The site on this target, a RelE/ParE family toxin of a type II toxin-antitoxin system from Alteromonadaceae, posed a problem of mixed chemistry. Its largely helical surface set greasy side chains among amides and charged groups, so a binder had to cover the former without leaving the latter short of partners. The binder was a 116-residue nanobody (VHH), numbered sequentially along its chain rather than by an antibody scheme. All structures and binding effects here were inferred by computation, not observed.

Target sequence: MSKYKIIFALEAKQDLIEIQNYIYEDSQSLAIADNFVLDLFQTLTGSLPSFPFKHPVYKRNIRKFVFPEHTHYCAYFKVDEVQSQIIVLAITNTSQYTRYRDL

Starting nanobody: EVQLVESGGGLVQAGGSLGLSCSASGLTFSPIASGWYRQAPGKQREFVARIFDGDMTIYADTVKGRFTISRDNAKNTVYLQMNSLKPEDTAVYYCSSFDRLGRYYWGQGTLVTVSS

The two are predicted to dock like this:
Amino acid sequence: MSKYKIIFALEAKQDLIEIQNYIYEDSQSLAIADNFVLDLFQTLTGSLPSFPFKHPVYKRNIRKFVFPEHTHYCAYFKVDEVQSQIIVLAITNTSQYTRYRDL
Amino acid sequence: EVQLVESGGGLVQAGGSLGLSCSASGLTFSPIASGWYRQAPGKQREFVARIFDGDMTIYADTVKGRFTISRDNAKNTVYLQMNSLKPEDTAVYYCSSFDRLGRYYWGQGTLVTVSS
Repeated sequence: MSKYKIIFALEAKQDLIEIQNYIYEDSQSLAIADNFVLDLFQTLTGSLPSFPFKHPVYKRNIRKFVFPEHTHYCAYFKVDEVQSQIIVLAITNTSQYTRYRDL
Repeated sequence: EVQLVESGGGLVQAGGSLGLSCSASGLTFSPIASGWYRQAPGKQREFVARIFDGDMTIYADTVKGRFTISRDNAKNTVYLQMNSLKPEDTAVYYCSSFDRLGRYYWGQGTLVTVSS
């Protein structure tokens, strides 16, 4: 079965930097912060391409992935079936403000 | 065990360019991610750039558009091309890598001095 290629939108990349900075400030450890972000990246890239549609729809064509090892974090993504791509739109803490939350 | 060695640091004038390299010495090394950090005198070490497996890159806002991280997997080398350098870019630059076993490596650093 062909796999979807994962693309990270610019805002999702910025989300990773913000998470990295948050973990660094909380732990005072670059290693802990780096490992946390790397775990998120590896989980997404290892999980989404096989069965992207098993993850529930959040709204319209946007789906929500909850990180199994870090359940306070989630990613929002869409599937472009024409180009066989998964586009990660946001990565955020579920208990914090997100740009996908209605205000 | 893998060791990272930075090179390419030196003195450069503001507005100039400098390329840094980070080579893994010894056996073949296949990192999941590699990155650059920097530490200016009297300041905390700060994130500069990271390249992930699959060549996804992220950059600190302070360097976005001026710095480019890249890698050559055949040479086990990660690069940081620094353009439009400013005096505030003066720092010791450290490379870091994560291997597929989750081991975290740092280099010893290379000094970049940007004069006005």

Each design was made from the best sequence so far, called the parent sequence, and compared with it. Replacements were always in the binder.

## Design 1: R50Y and F52Y

In CDR2, Arg50 formed a salt bridge with target Asp34 and a hydrogen bond with Gln20, while Phe52 lay against target Val37, Leu38 and Phe41. The binding prediction for R50Y with F52Y was a loss. Tyr50 found no steady partner, and Tyr52 kept Leu38 and Phe41. Smaller contacts rearranged, including a new hydrogen bond from binder Tyr37 to target Gln20. Losing the salt bridge was a plausible cause, though neither replacement was isolated.

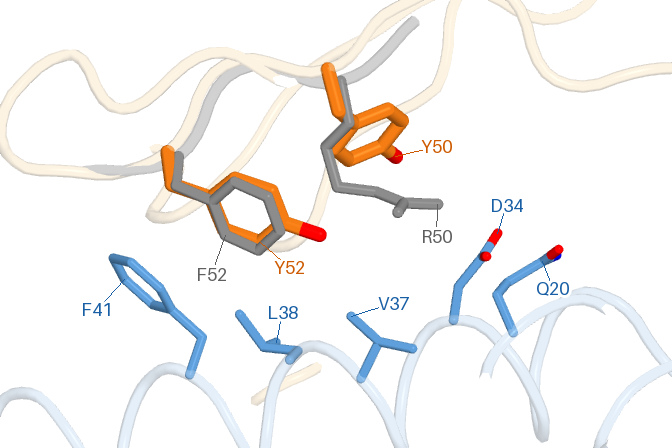
R50Y and F52Y beside target Gln20, Asp34, Val37, Leu38 and Phe41, with old side chains gray, new ones orange and target residues blue. Dashes in these pictures mark polar contacts in a single prediction; a bond that most other predictions lack is treated as absent in the text.

## Design 2: F52D, I58E and Y104K

Besides Phe52 on its hydrophobic patch, this design replaced Ile58 (CDR2), which touched target Lys13 and Ile17, and Tyr104 (CDR3), which touched target Ala31 and hydrogen-bonded to Asp34. The model suggested that affinity fell far below the parent's. No reliable complex emerged. Putting charges against nonpolar surface probably cost more than any new ion pair could repay.

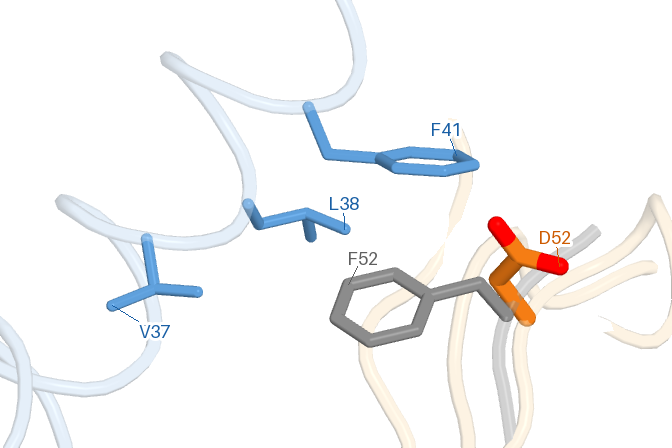
F52D, laid onto the parent's pose, with target Val37, Leu38 and Phe41.

## Design 3: F52Q and F98Y

Phe52 and the CDR3 residue Phe98 both contacted target Leu38, and Phe98 also reached Asp34 and Asn35. Carrying F52Q and F98Y, the binder was predicted to interact far more weakly than the parent sequence. It could not be placed with confidence. Both replacements added polarity around Leu38, which may have been the difficulty.

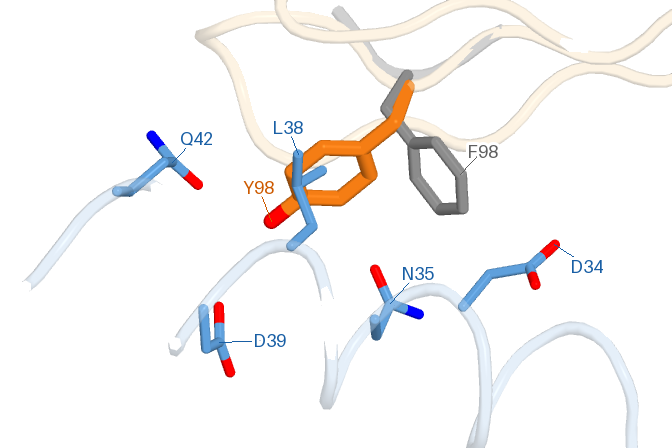
F98Y, superimposed on the parent's pose, near target Asp34, Asn35, Leu38, Asp39 and Gln42.

## Design 4: I32R

Ile32 in CDR1 rested on target Leu38 and Gln42. The computed binding call for I32R was a gain, and this design became the parent sequence. Arg32 gave up Leu38 but formed a salt bridge with target Asp39 and a hydrogen bond with Gln42. Its long, charged side chain apparently reached polar partners that isoleucine could not use.

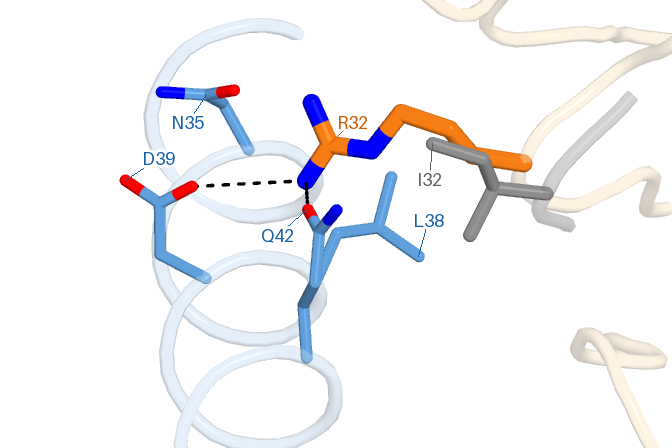
I32R with target Asn35, Leu38, Asp39 and Gln42.

## Design 5: F52L, M56F and Y104E

Met56 in CDR2 touched target Phe8, Lys13 and Phe41, sharing the last with Phe52, while Tyr104 bonded to target Asp34. The model put affinity far lower after these replacements, and gave no dependable pose. Glu104 could have repelled Asp34, and reshaping both residues over Phe41 could have spoiled the packing, but these effects were not separable here.

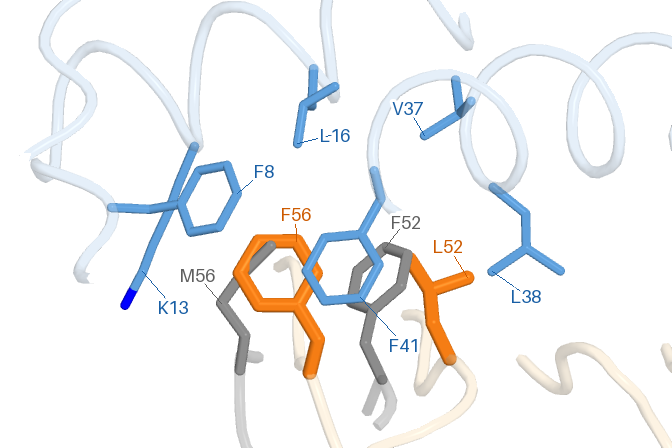
M56F and F52L with target Phe8, Lys13, Leu16, Val37, Leu38 and Phe41.

## Design 6: F52L

This time Phe52, over target Val37, Leu38 and Phe41, was replaced alone. The predicted interaction was far weaker than the parent's. Leu52 still touched Leu38 and Phe41 but not Val37, and binder Phe47 lost target Gln20. Hydrophobicity alone seemed insufficient, and a broad, flat ring probably covered this patch better than a branched chain. This replacement could also have accounted for much of the loss in design 5.

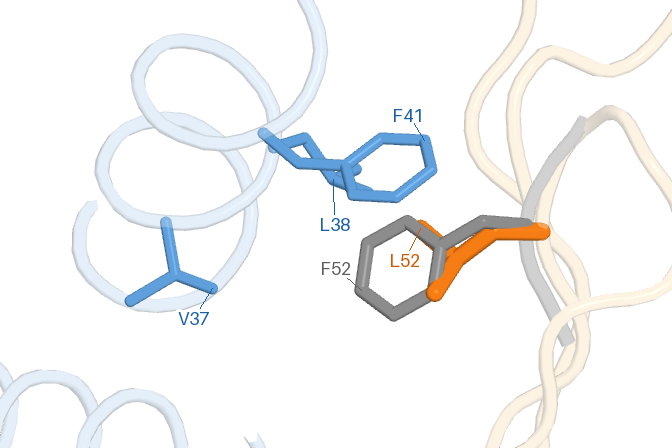
F52L against target Val37, Leu38 and Phe41.

## Design 7: Y104P

Tyr104 lay against target Ala31 and Asp34 and hydrogen-bonded to the latter. For Y104P, the binding prediction was essentially no change, so the parent sequence stayed. Pro104 only grazed Ala31. The tyrosine's contacts therefore looked dispensable, perhaps because binder Arg50 and Tyr37 already served Asp34.

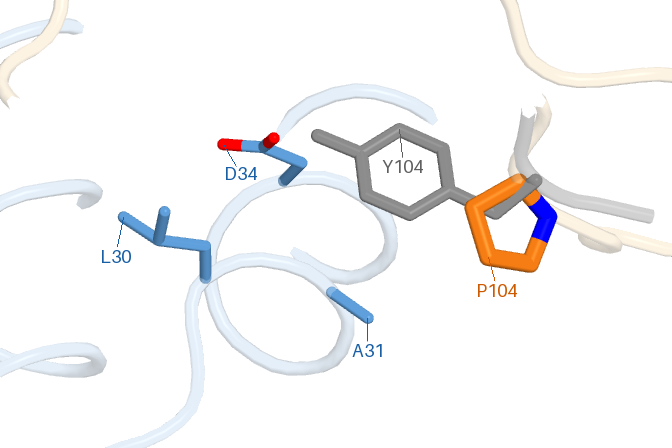
Y104P beside target Leu30, Ala31 and Asp34.

## Design 8: Y59Q

Tyr59 in CDR2 made only glancing contact with target Ile17. The model suggested that Y59Q left affinity about where it was, and the replacement was not kept. Gln59 was equally marginal, as might be expected at the edge of an interface.

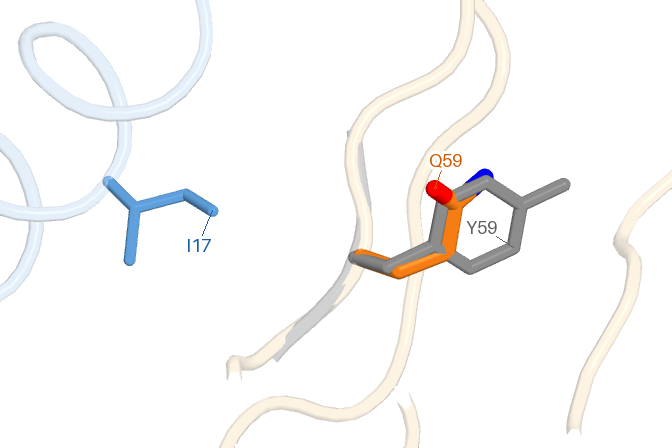
Y59Q near target Ile17.

## Design 9: A33S

Ala33 in CDR1 sat against target Leu38. With A33S, the modelled interaction roughly matched that of the parent sequence, which was retained. Ser33 kept the contact, and binder Arg50 added packing on target Asp34. There seemed to be room for a hydroxyl, but no reward for it.

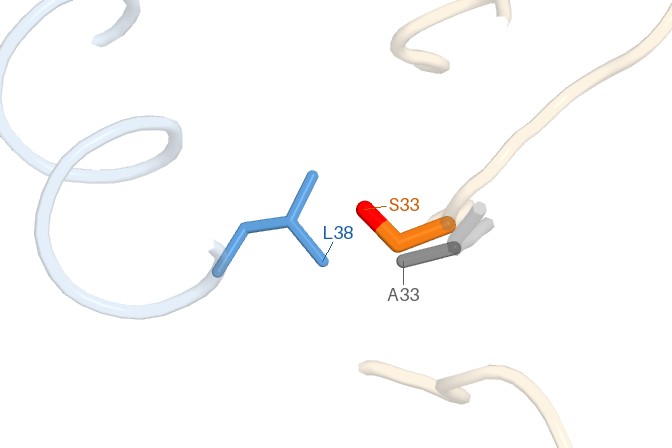
A33S next to target Leu38.

## Design 10: R50Q, F52I and Y104R

Arg50 held target Gln20 and Asp34, Tyr104 also bonded to Asp34, and Phe52 covered the patch around Leu38. The predicted effect of replacing all three was a large loss, with no trustworthy pose. Arg104 offered another positive charge for Asp34, but apparently could not offset removing both the original salt bridge and the aromatic ring at 52.

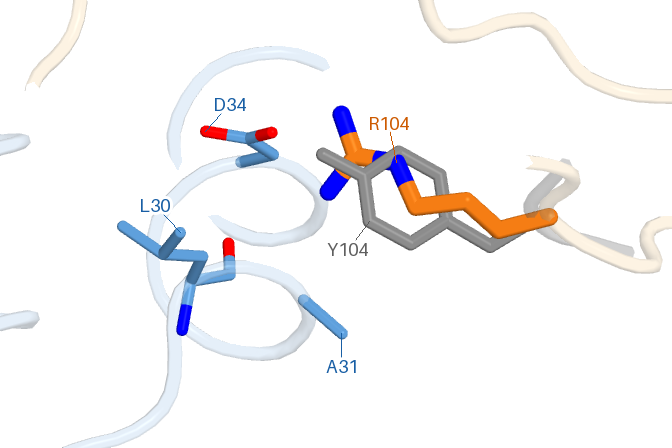
Y104R, placed on the parent's pose, with target Leu30, Ala31 and Asp34.

## Design 11: Y59D and F98L

Tyr59 skimmed target Ile17, and in this parent Phe98 contacted target Asn35 and Leu38. The model suggested higher affinity, and both replacements were carried forward. Asp59 remained peripheral, while Leu98 touched Asp34 as well as Asn35 and Leu38. The backbone of binder Gly102 gained a hydrogen bond to target Asn35, and Arg50 packed against Asp34, although Arg32 lost its bond to Gln42 and Arg45 left target Leu30. The smaller leucine may have let CDR3 settle against the helix, but a contribution from Asp59 could not be excluded.

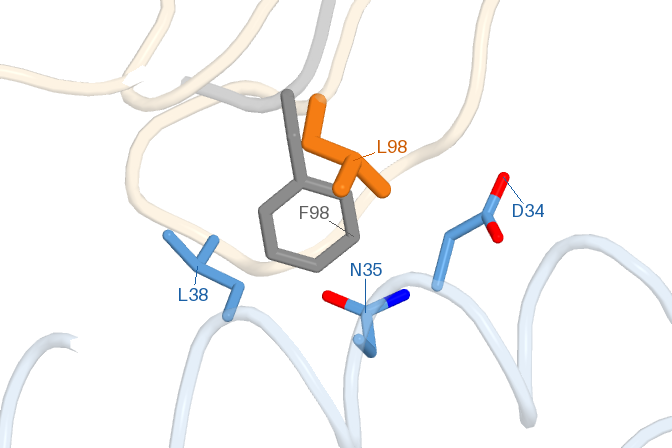
F98L with target Asp34, Asn35 and Leu38.

## Design 12: R32P, F52Y and I58L

Arg32 by now rested on target Leu38 and Gln42 without a salt bridge. Phe52 covered Val37, Leu38 and Phe41, and Ile58 touched Lys13 and Ile17. Carrying these replacements, the binder formed a stronger predicted interaction and became the parent sequence. Pro32 kept Leu38, Tyr52 kept Leu38 and Phe41, and Leu58 extended its reach to target Leu16. Fuller packing at 58 or a stiffer CDR1 might have helped, though no replacement could be credited alone. The presence of Tyr52 here pointed toward R50Y as the liability in design 1.

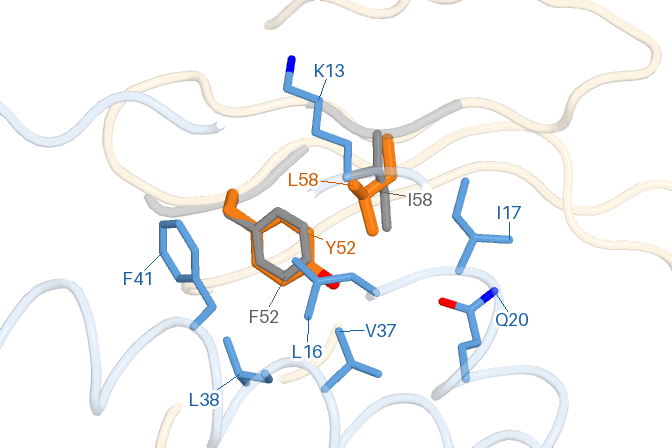
I58L and F52Y with target Lys13, Leu16, Ile17, Gln20, Val37, Leu38 and Phe41.

## Design 13: R50V, Y52N and T57F

Arg50 engaged target Gln20 and Asp34, Tyr52 covered Leu38 and Phe41, and the backbone of Thr57 in CDR2 hydrogen-bonded to Lys13. The computed binding call was a large loss. The nanobody took a different pose, with Val50 on Leu38 and Phe41, Asn52 touching Phe41 and bonding to target Thr45, and Phe57 lacking a stable contact. The salt bridge and the ring had probably helped fix the original orientation.

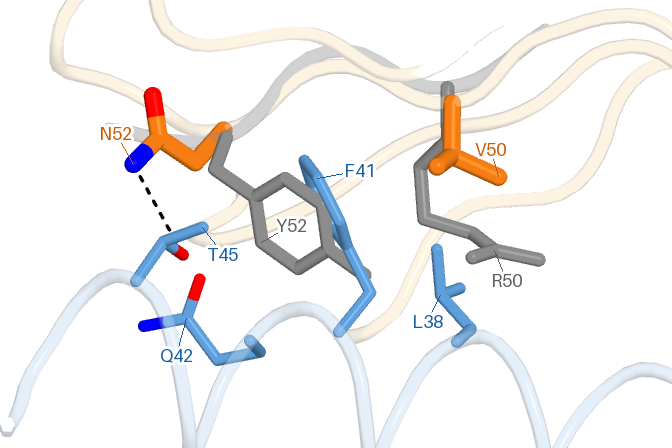
Y52N and R50V with target Leu38, Phe41, Gln42 and Thr45, the old binder laid onto the new pose.

## Design 14: M56Y, L58S and G102L

Met56 touched target Phe8, Lys13 and Phe41, Leu58 covered Lys13, Leu16 and Ile17, and Gly102 in CDR3 bonded through its backbone to Asn35. Modelled affinity ended far lower than before. Tyr56 kept both phenylalanines and added packing and a hydrogen bond to the backbone of target Ile6, but Ser58 hardly reached the helix and Leu102 lost the bond to Asn35. The losses at 58 and 102 likely outweighed the new contacts there and elsewhere.

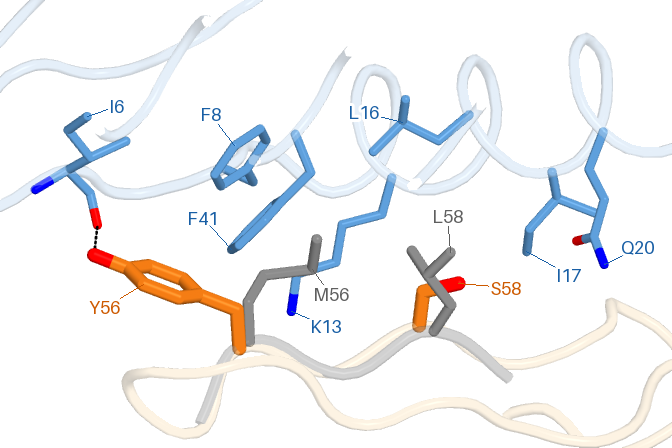
M56Y and L58S with target Ile6, Phe8, Lys13, Leu16, Ile17, Gln20 and Phe41.

## Design 15: Y52E and G102D

Tyr52 lay on target Leu38 and Phe41, and Gly102 supplied the backbone bond to Asn35. With Y52E and G102D, the interaction was predicted to be far weaker than the parent's. Glu52 retained only Phe41, and Asp102 merely brushed Asn35. A carboxylate probably suited the hydrophobic patch poorly, and the CDR3 bond may have depended on a conformation easiest for glycine.

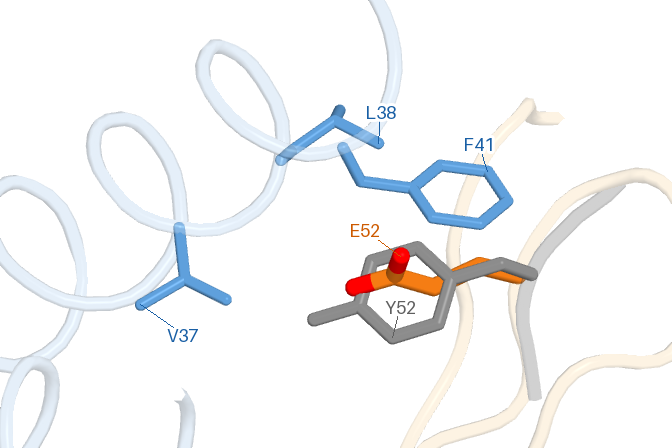
Y52E with target Val37, Leu38 and Phe41.

## Design 16: Y52K and M56A

Tyr52 and Met56 together covered target Phe41, with Leu38 on one side and Phe8 and Lys13 on the other. The binding prediction for this pair of replacements was a large loss, and no convincing complex was found. Lysine brought in a charge and alanine removed bulk, presumably leaving the target's aromatic surface poorly covered.

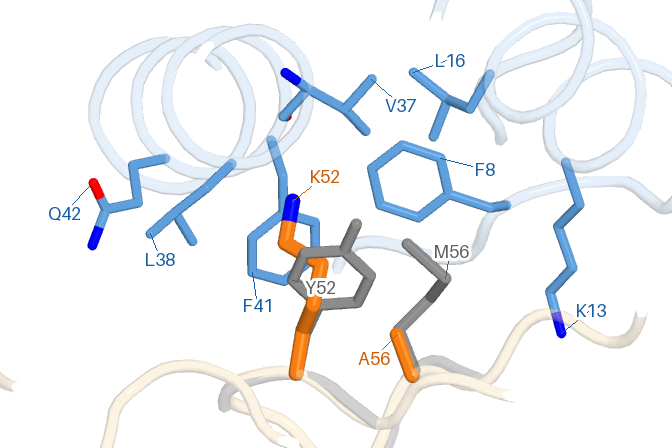
Y52K and M56A, overlaid on the parent's pose, with target Phe8, Lys13, Leu16, Val37, Leu38, Phe41 and Gln42.

## Design 17: P32H

Pro32 rested on target Leu38. The model suggested that P32H left affinity far lower. His32 made no lasting contact, offering neither proline's packing nor the polar bonds arginine had once made. That small contact hardly explained so large a drop, and a change in CDR1 shape may have contributed.

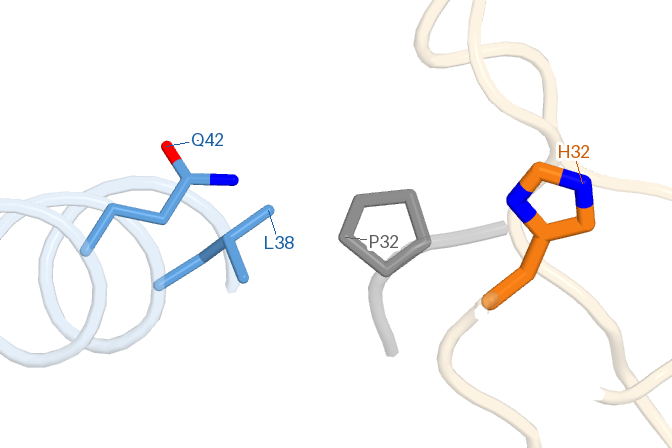
P32H near target Leu38 and Gln42.

## Design 18: P32Y, Y52W and D59W

Pro32 touched target Leu38, Tyr52 touched Leu38 and Phe41, and Asp59 grazed Ile17. Carrying three larger aromatic residues, the binder had a far weaker predicted interaction than the parent sequence. Tyr32 lay on Phe41 and Gln42, Trp52 spanned Leu16, Val37, Leu38 and Phe41, and Trp59 stayed peripheral. Binder Leu58 lost Leu16, and Arg50 lost its packing on Asp34. Crowding or the removal of proline may have been responsible, but the contacts did not settle the cause.

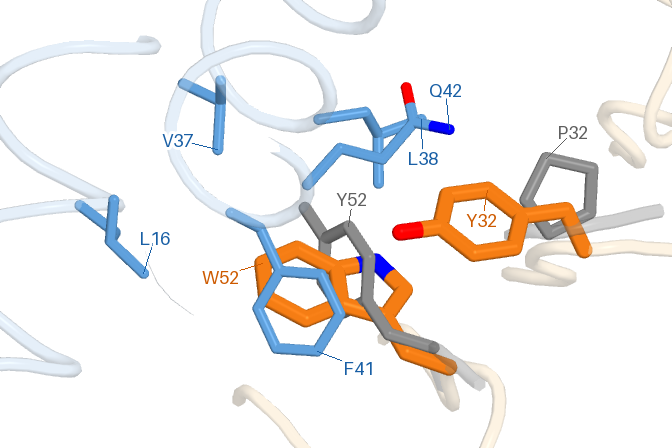
Y52W and P32Y with target Leu16, Val37, Leu38, Phe41 and Gln42.

## The resulting complex

Design 12 was the best overall, differing from the start by I32P, F52Y, I58L, Y59D and F98L. It was predicted to bind far better than the starting nanobody, with a confidently modelled interface.

Final sequence: EVQLVESGGGLVQAGGSLGLSCSASGLTFSPPASGWYRQAPGKQREFVARIYDGDMTLDADTVKGRFTISRDNAKNTVYLQMNSLKPEDTAVYYCSSLDRLGRYYWGQGTLVTVSS

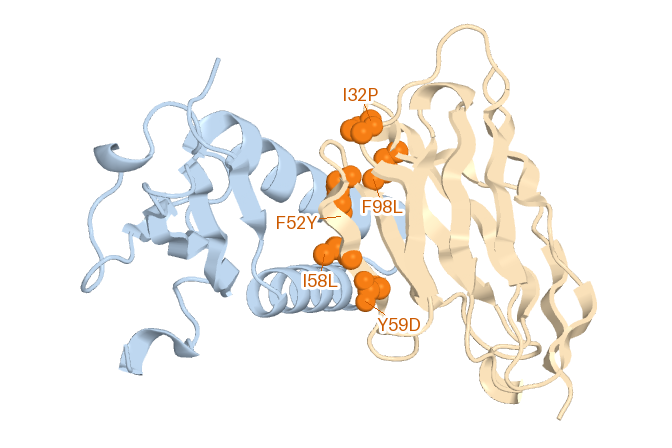
The whole final complex, with the target pale blue, the binder pale orange and side chains that differed from the start as orange spheres.

The predictions favored a hydrophobic cover for target Leu38 and Phe41, centered on phenylalanine or tyrosine at binder position 52. Met56 extended that cover to target Phe8, and Leu58 to Leu16 and Ile17. Pro32 and Leu98 flanked target Leu38, while framework Tyr37 and Trp106 covered target Leu30. The favored polar contacts were Arg50 to target Asp34 and Gln20, Tyr37 to Asp34, and the backbones of Thr57 and Gly102 to Lys13 and Asn35, respectively. Position 32 had also benefited from arginine reaching target Asp39 in an earlier parent. Binder positions 33, 59 and 104 tolerated the single replacements tried.

The predictions argued against a nonaromatic residue at 52 and against exchanging Pro32 for histidine. Designs that removed Arg50 or Gly102, put a polar residue at 58, or added several bulky rings at once also fared worse in the model, although that evidence came only from combined replacements.